# Minibinder design review: a polyribonucleotide nucleotidyltransferase KH domain

The target is the KH domain of polyribonucleotide nucleotidyltransferase from Christiangramia forsetii.

Target sequence: PKMITRRIPNEFIGALIGPGGKVIQELQKETGTTIVINEDPVTEEGIIEILGTEQEGIDKVIAKI

Starting binder: MSDDDDDARNRREAARLRREVNAELRRANPGLHATIWREGKEPKSWRFVVTGPDVDEVDKLPPRARRRIERARRWVRRRS

In silico complex, binder last:
Amino acid sequence: PKMITRRIPNEFIGALIGPGGKVIQELQKETGTTIVINEDPVTEEGIIEILGTEQEGIDKVIAKI
Amino acid sequence: MSDDDDDARNRREAARLRREVNAELRRANPGLHATIWREGKEPKSWRFVVTGPDVDEVDKLPPRARRRIERARRWVRRRS
Repeated sequence: PKMITRRIPNEFIGALIGPGGKVIQELQKETGTTIVINEDPVTEEGIIEILGTEQEGIDKVIAKI
Repeated sequence: MSDDDDDARNRREAARLRREVNAELRRANPGLHATIWREGKEPKSWRFVVTGPDVDEVDKLPPRARRRIERARRWVRRRS
């Protein structure tokens, strides 16, 4: 298993998740990854952790961010 | 108290609620994760979501985990 961490501007969190979580759920299913998003309460940044067994899936998530 | 102070308080509370829900999720279904965030600058822009490969499993969580999720949803509802 591999895990990659990325930081994104807070304003992009909503777009990544999508209405009712639909965008992120489809993204996780399509790429075989688990995506965890947290907000840094000090910096107003989103912290994206991408966990997967195949680098190709992780790379697809990174590309779509 | 200023709007910036209210936002800082809300961010700390959201972080605490997120940690509490995710602690229960790690025990009950580690494939599920909760996120709480403020989508914009407006006070009514807070959001809550549970994500993961099997989000349909939320209804099957033990009562303690479901209560933590409900508390977080209620907190966000007042700010959304």

All structures and binding effects described here are computed predictions, not laboratory measurements.

## The binder's first strand and first helix

The first candidate, A15M/W37M, is a poorer predicted binder than the starting design, which serves as the reference. Binder Trp37, on the first strand, lies against target Ile13, Gly14 and Ile17, while Ala15, on the binder's first helix, only grazes target Pro41. Losing the broad indole ring may be costly, but the candidate cannot be placed reliably and either change could be responsible.

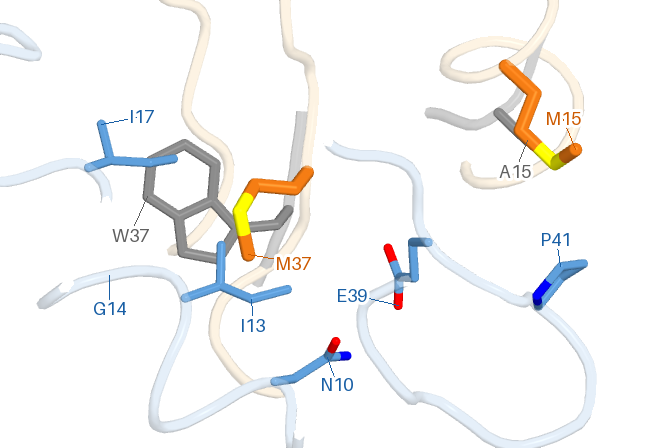
W37M and A15M near target Ile13, Gly14, Ile17 and Pro41, with old side chains gray, new ones orange and target residues blue. The close-ups each come from a single predicted structure, whose polar contacts are dashed; the text goes by what most predictions agree on, which may be fewer bonds.

H33N/W37S is expected to hurt binding. In the reference, binder His33 rests on target Val36, along the same binder strand as Trp37. Both rings give way to smaller polar groups, and serine seems ill suited to covering the target's isoleucines, though no dependable structure shows the new contacts.

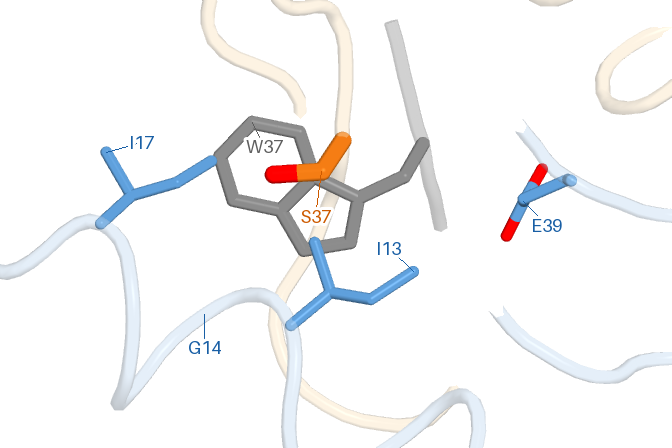
W37S beside target Ile13, Gly14 and Ile17.

D7L/V55A leaves computed binding about where it was. Leucine removes the binder's negative charge near target Glu44 and only brushes that residue. In the binder's second helix, Ala55 gives up valine's marginal contact with target Gln25, and elsewhere binder Arg18 stops packing against target Asn38. Small gains and losses may cancel, and neither change is kept.

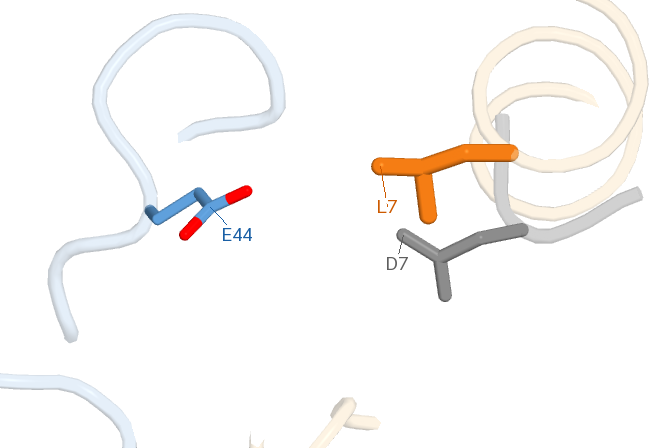
D7L next to target Glu44.

On its own, H33N makes little difference to predicted binding. Histidine's contact with target Val36 therefore seems dispensable here, although the asparagine's placement is uncertain. This points to W37S as the likely source of the loss in the earlier pair.

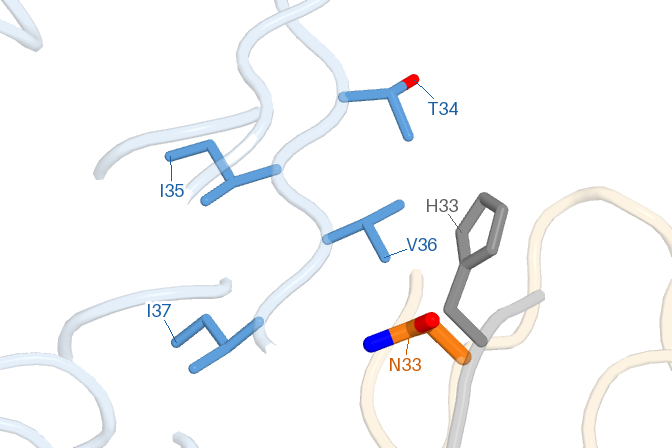
H33N alongside target Thr34, Ile35, Val36 and Ile37.

With R11K, the modelled interaction is about as strong as before. Arg11, on the binder's first helix, forms salt bridges with target Glu39 and Glu44 and leans on target Pro41. Lysine retains the Glu44 bridge and the proline contact, which appears sufficient in this design. The reference keeps arginine.

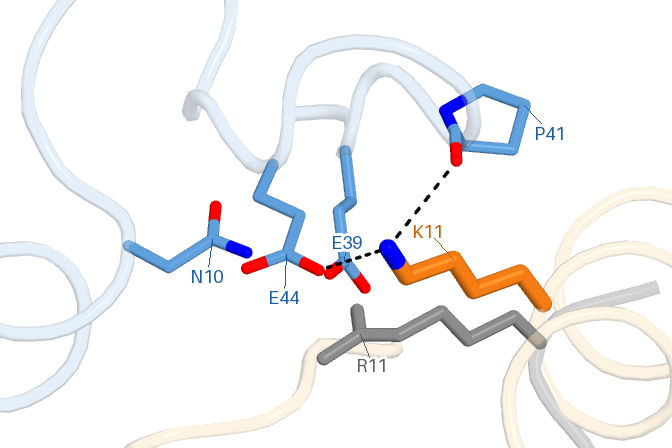
R11K among target Glu39, Pro41 and Glu44.

W37M alone is predicted to destabilize the complex. Because target Gly14 has no side chain, it leaves room for a flat ring to settle against the helix beside Ile13 and Ile17. Methionine is hydrophobic but narrow and flexible, and probably covers that surface less well. The candidate has no trustworthy bound structure to confirm this.

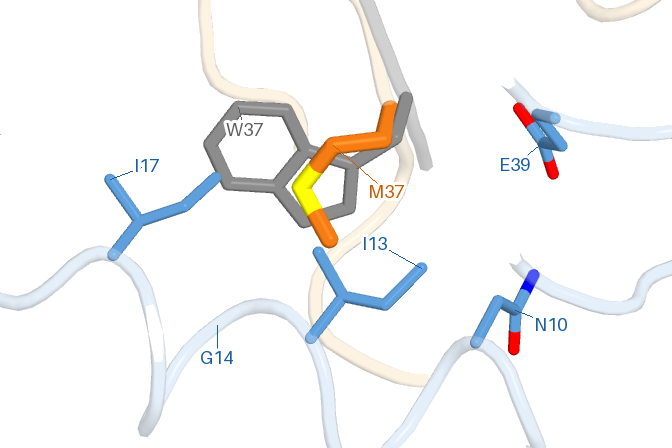
W37M facing target Ile13, Gly14 and Ile17.

E39I is expected neither to help nor to hurt. Binder Glu39 sits in the loop after the first strand and touches target Gly14. Where isoleucine would lie is unclear, but the result suggests that the negative charge contributes little. The starting design remains the reference.

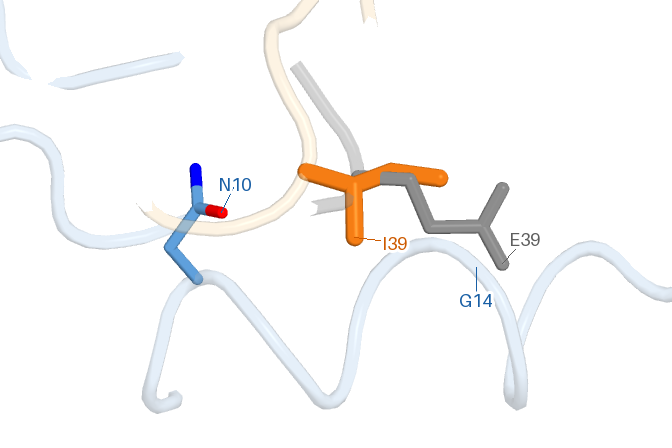
E39I near target Asn10 and Gly14.

## The target's strand and loop from Val36 to Glu44

Computed binding goes up with R18W. Arg18, on the binder's first helix, contacts target Asn38 and hydrogen-bonds to it. Tryptophan spreads across target Val36, Ile37 and Asn38, and hydrogen-bonds to the Ile37 backbone instead. An indole offers both a wide nonpolar face and an NH donor, which plausibly suits an exposed strand. This candidate becomes the reference.

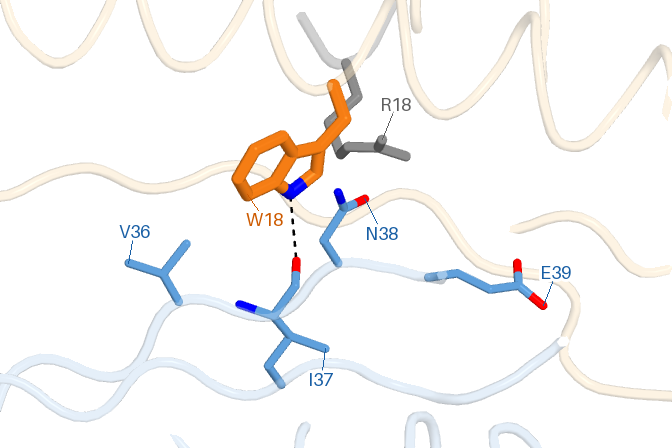
R18W against target Val36, Ile37 and Asn38.

R11E/R38D weakens the modelled interaction. Binder Arg11 pairs with target Glu44 in the reference, while binder Arg38 just reaches target Asn10 and Glu39. Reversing both charges near these acidic residues probably trades attraction for repulsion. The new arrangement is uncertain, and the effects of the two changes cannot be separated.

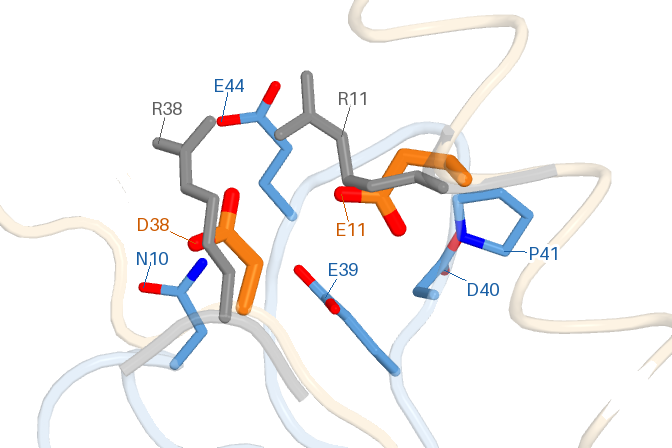
R11E and R38D near target Asn10, Glu39, Asp40 and Glu44.

R11W/T35W is a far poorer predicted binder. Tryptophan at binder position 11 cannot replace the salt bridge to target Glu44. Thr35, on the binder's first strand, fits against target Ile17 and Ile37, where a bulky ring may not have room. Lost charge pairing, crowding or both could be at work, as no reliable model of the complex emerges.

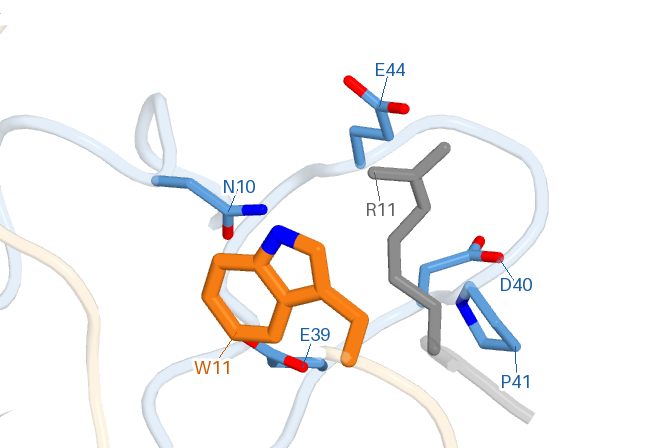
R11W beside target Glu39, Pro41 and Glu44.

R12F is predicted to stabilize the complex greatly. Arg12, on the binder's first helix, makes no lasting contact with the target, whereas phenylalanine lies against Pro41 and Val42 in the target's loop. Burying these nonpolar side chains under an aromatic ring likely extends the interface at little cost. The new reference carries R12F together with R18W.

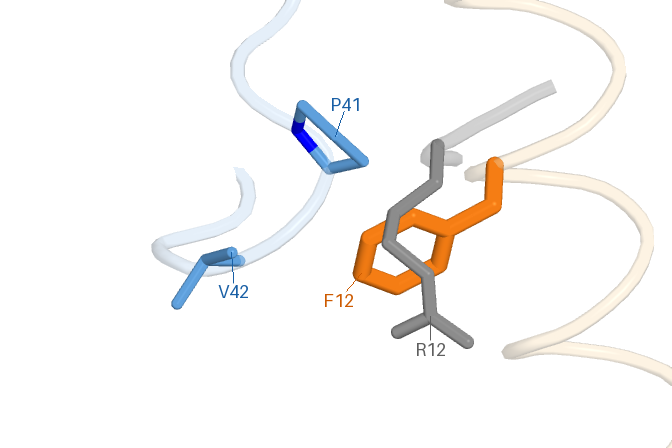
R12F at target Pro41 and Val42.

Computed binding goes down with F12H/E39D. Histidine at binder position 12 only skims target Pro41 and loses Val42, while binder residue 39 stays in faint contact with target Gly14 whichever acid it carries. The contacts implicate the smaller, more polar ring, although F12H is not tested alone.

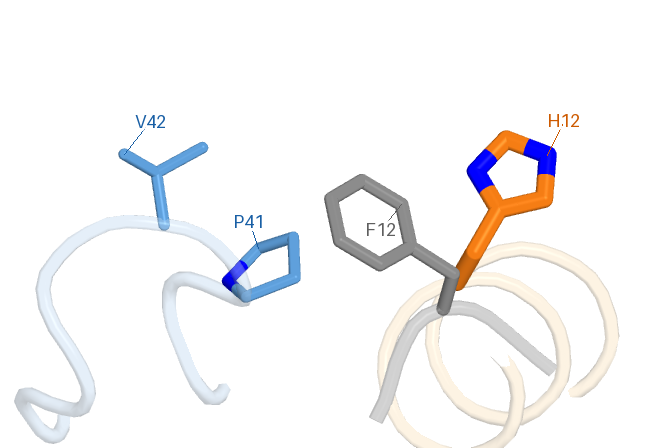
F12H at target Pro41 and Val42.

Applied to the current reference, R11K makes the modelled interaction much weaker. Here binder Arg11 packs against target Pro41 and hydrogen-bonds to its backbone, besides pairing with Glu44. Lysine holds on to Glu44 but loses Pro41, and neighboring binder Phe12 slips off target Val42.

The same change is neutral in the starting design, which lacks that hydrogen bond and Phe12. Arginine's branched guanidinium group may now hold the loop in place for the ring, so a conservative change needs rechecking once its neighbors differ.

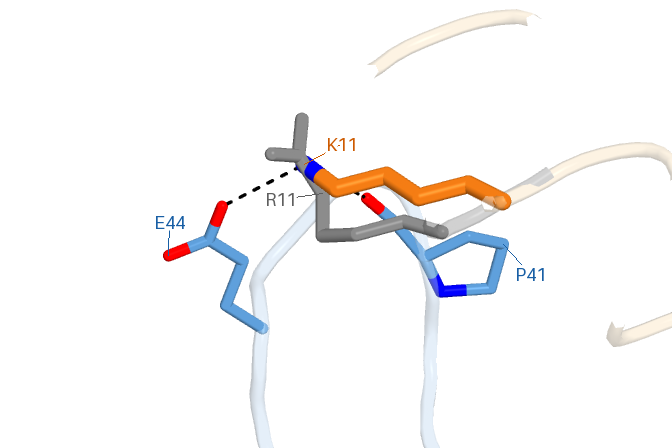
R11K with target Pro41 and Glu44.

## The flanks and center of the interface

D7A/L25I is expected to help, and both changes pass into the reference. Alanine removes the binder's negative charge near target Glu44, while residue 25, further along the binder's first helix, has no persistent target contact before or after. Elsewhere, binder His33 shifts from target Thr34 to Ile35, gaining a hydrogen bond to its backbone.

Relief of repulsion is plausible, but D7L/V55A also removes that charge, with no net gain. Ile25 might instead adjust the binder's own packing. The contacts do not settle which change matters.

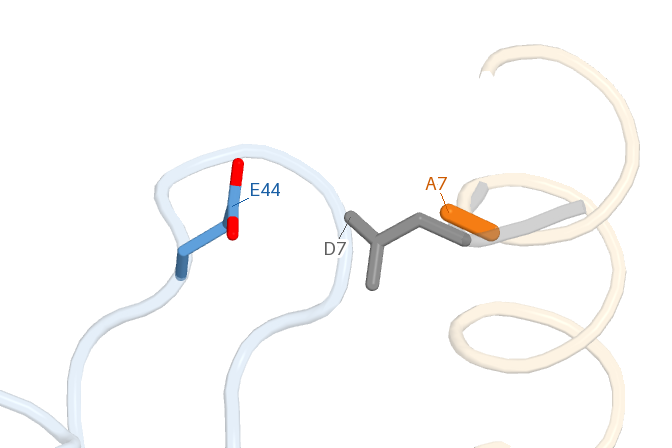
D7A next to target Glu44.

A15W is predicted to destabilize the complex severely. Binder Ala15 now sits against target Pro41. Tryptophan also reaches that proline, but binder Phe12 loses target Pro41 and Val42, and binder Trp18 loses target Val36. The large ring seems to wedge the helix away from the target, and a regained contact between binder His33 and target Thr34 does not compensate.

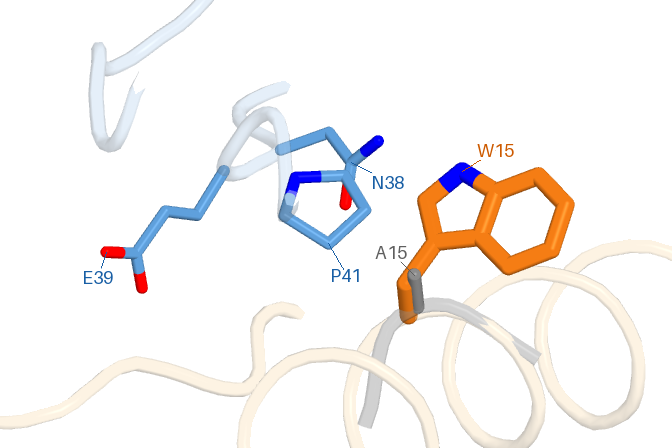
A15W near target Asn38, Glu39 and Pro41.

With W37I, computed binding falls sharply. The change removes the binder's indole from target Ile13, Gly14 and Ile17, and the candidate cannot be positioned with confidence. Isoleucine is hydrophobic and generally suits strands, so this result, like those with methionine and serine, suggests that the site needs tryptophan's breadth and flatness.

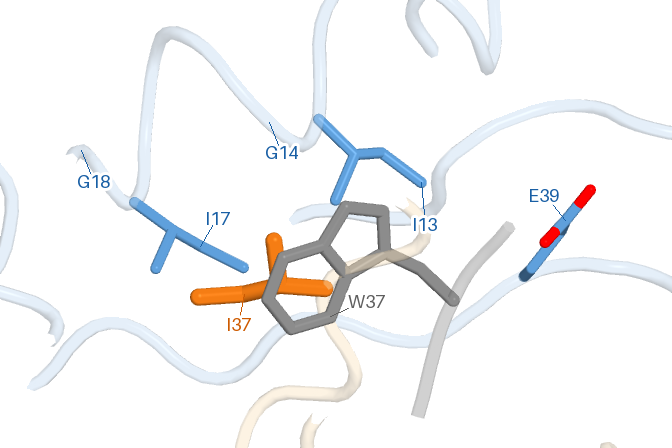
W37I laid onto the earlier design's pose, beside target Ile13, Gly14 and Ile17.

## The whole interface

The best design carries D7A/R12F/R18W/L25I. It is a far better predicted binder than the starting design, and its interface is modelled with confidence.

Final binder: MSDDDDAARNRFEAARLWREVNAEIRRANPGLHATIWREGKEPKSWRFVVTGPDVDEVDKLPPRARRRIERARRWVRRRS

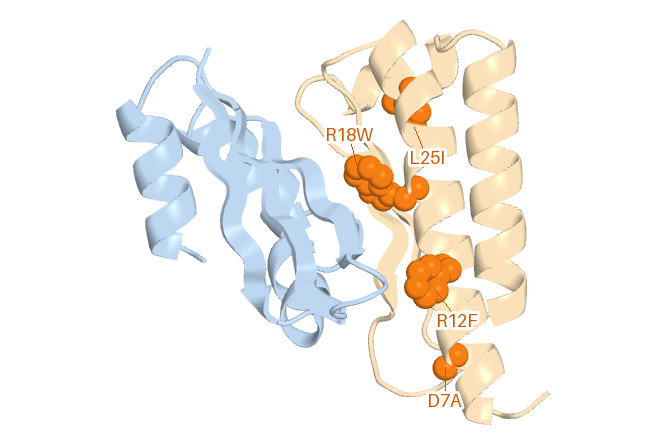
The whole final complex, with the target pale blue, the binder pale orange and the side chains that differ from the start as orange spheres.

The predictions favor aromatic side chains on separate patches of this target: binder Trp37 on the Ile13, Gly14 and Ile17 surface, binder Trp18 along the strand from Val36 to Asn38, and binder Phe12 over Pro41 and Val42. Beside Phe12, they favor arginine at binder position 11, which reaches both target Glu44 and the Pro41 backbone, and a small residue at binder position 15.

Around these, binder Thr35 and Val49 meet target Ile17, and binder Thr51, Gly52 and Val55 gather at target Gln25, though none is tested individually. Binder His33 lies along target Ile35 and Val36. Both it and binder Glu39 tolerate the single changes tried in the starting design.

The modelled results argue against smaller replacements for binder Trp37, bulk at position 15, and lysine at position 11 once Phe12 is present. Less firmly, since the evidence comes from paired changes, they also disfavor acids at binder positions 11 and 38, histidine at 12, and tryptophan at 11 and 35. Large rings appear to pay where they cover open nonpolar surface without displacing their neighbors.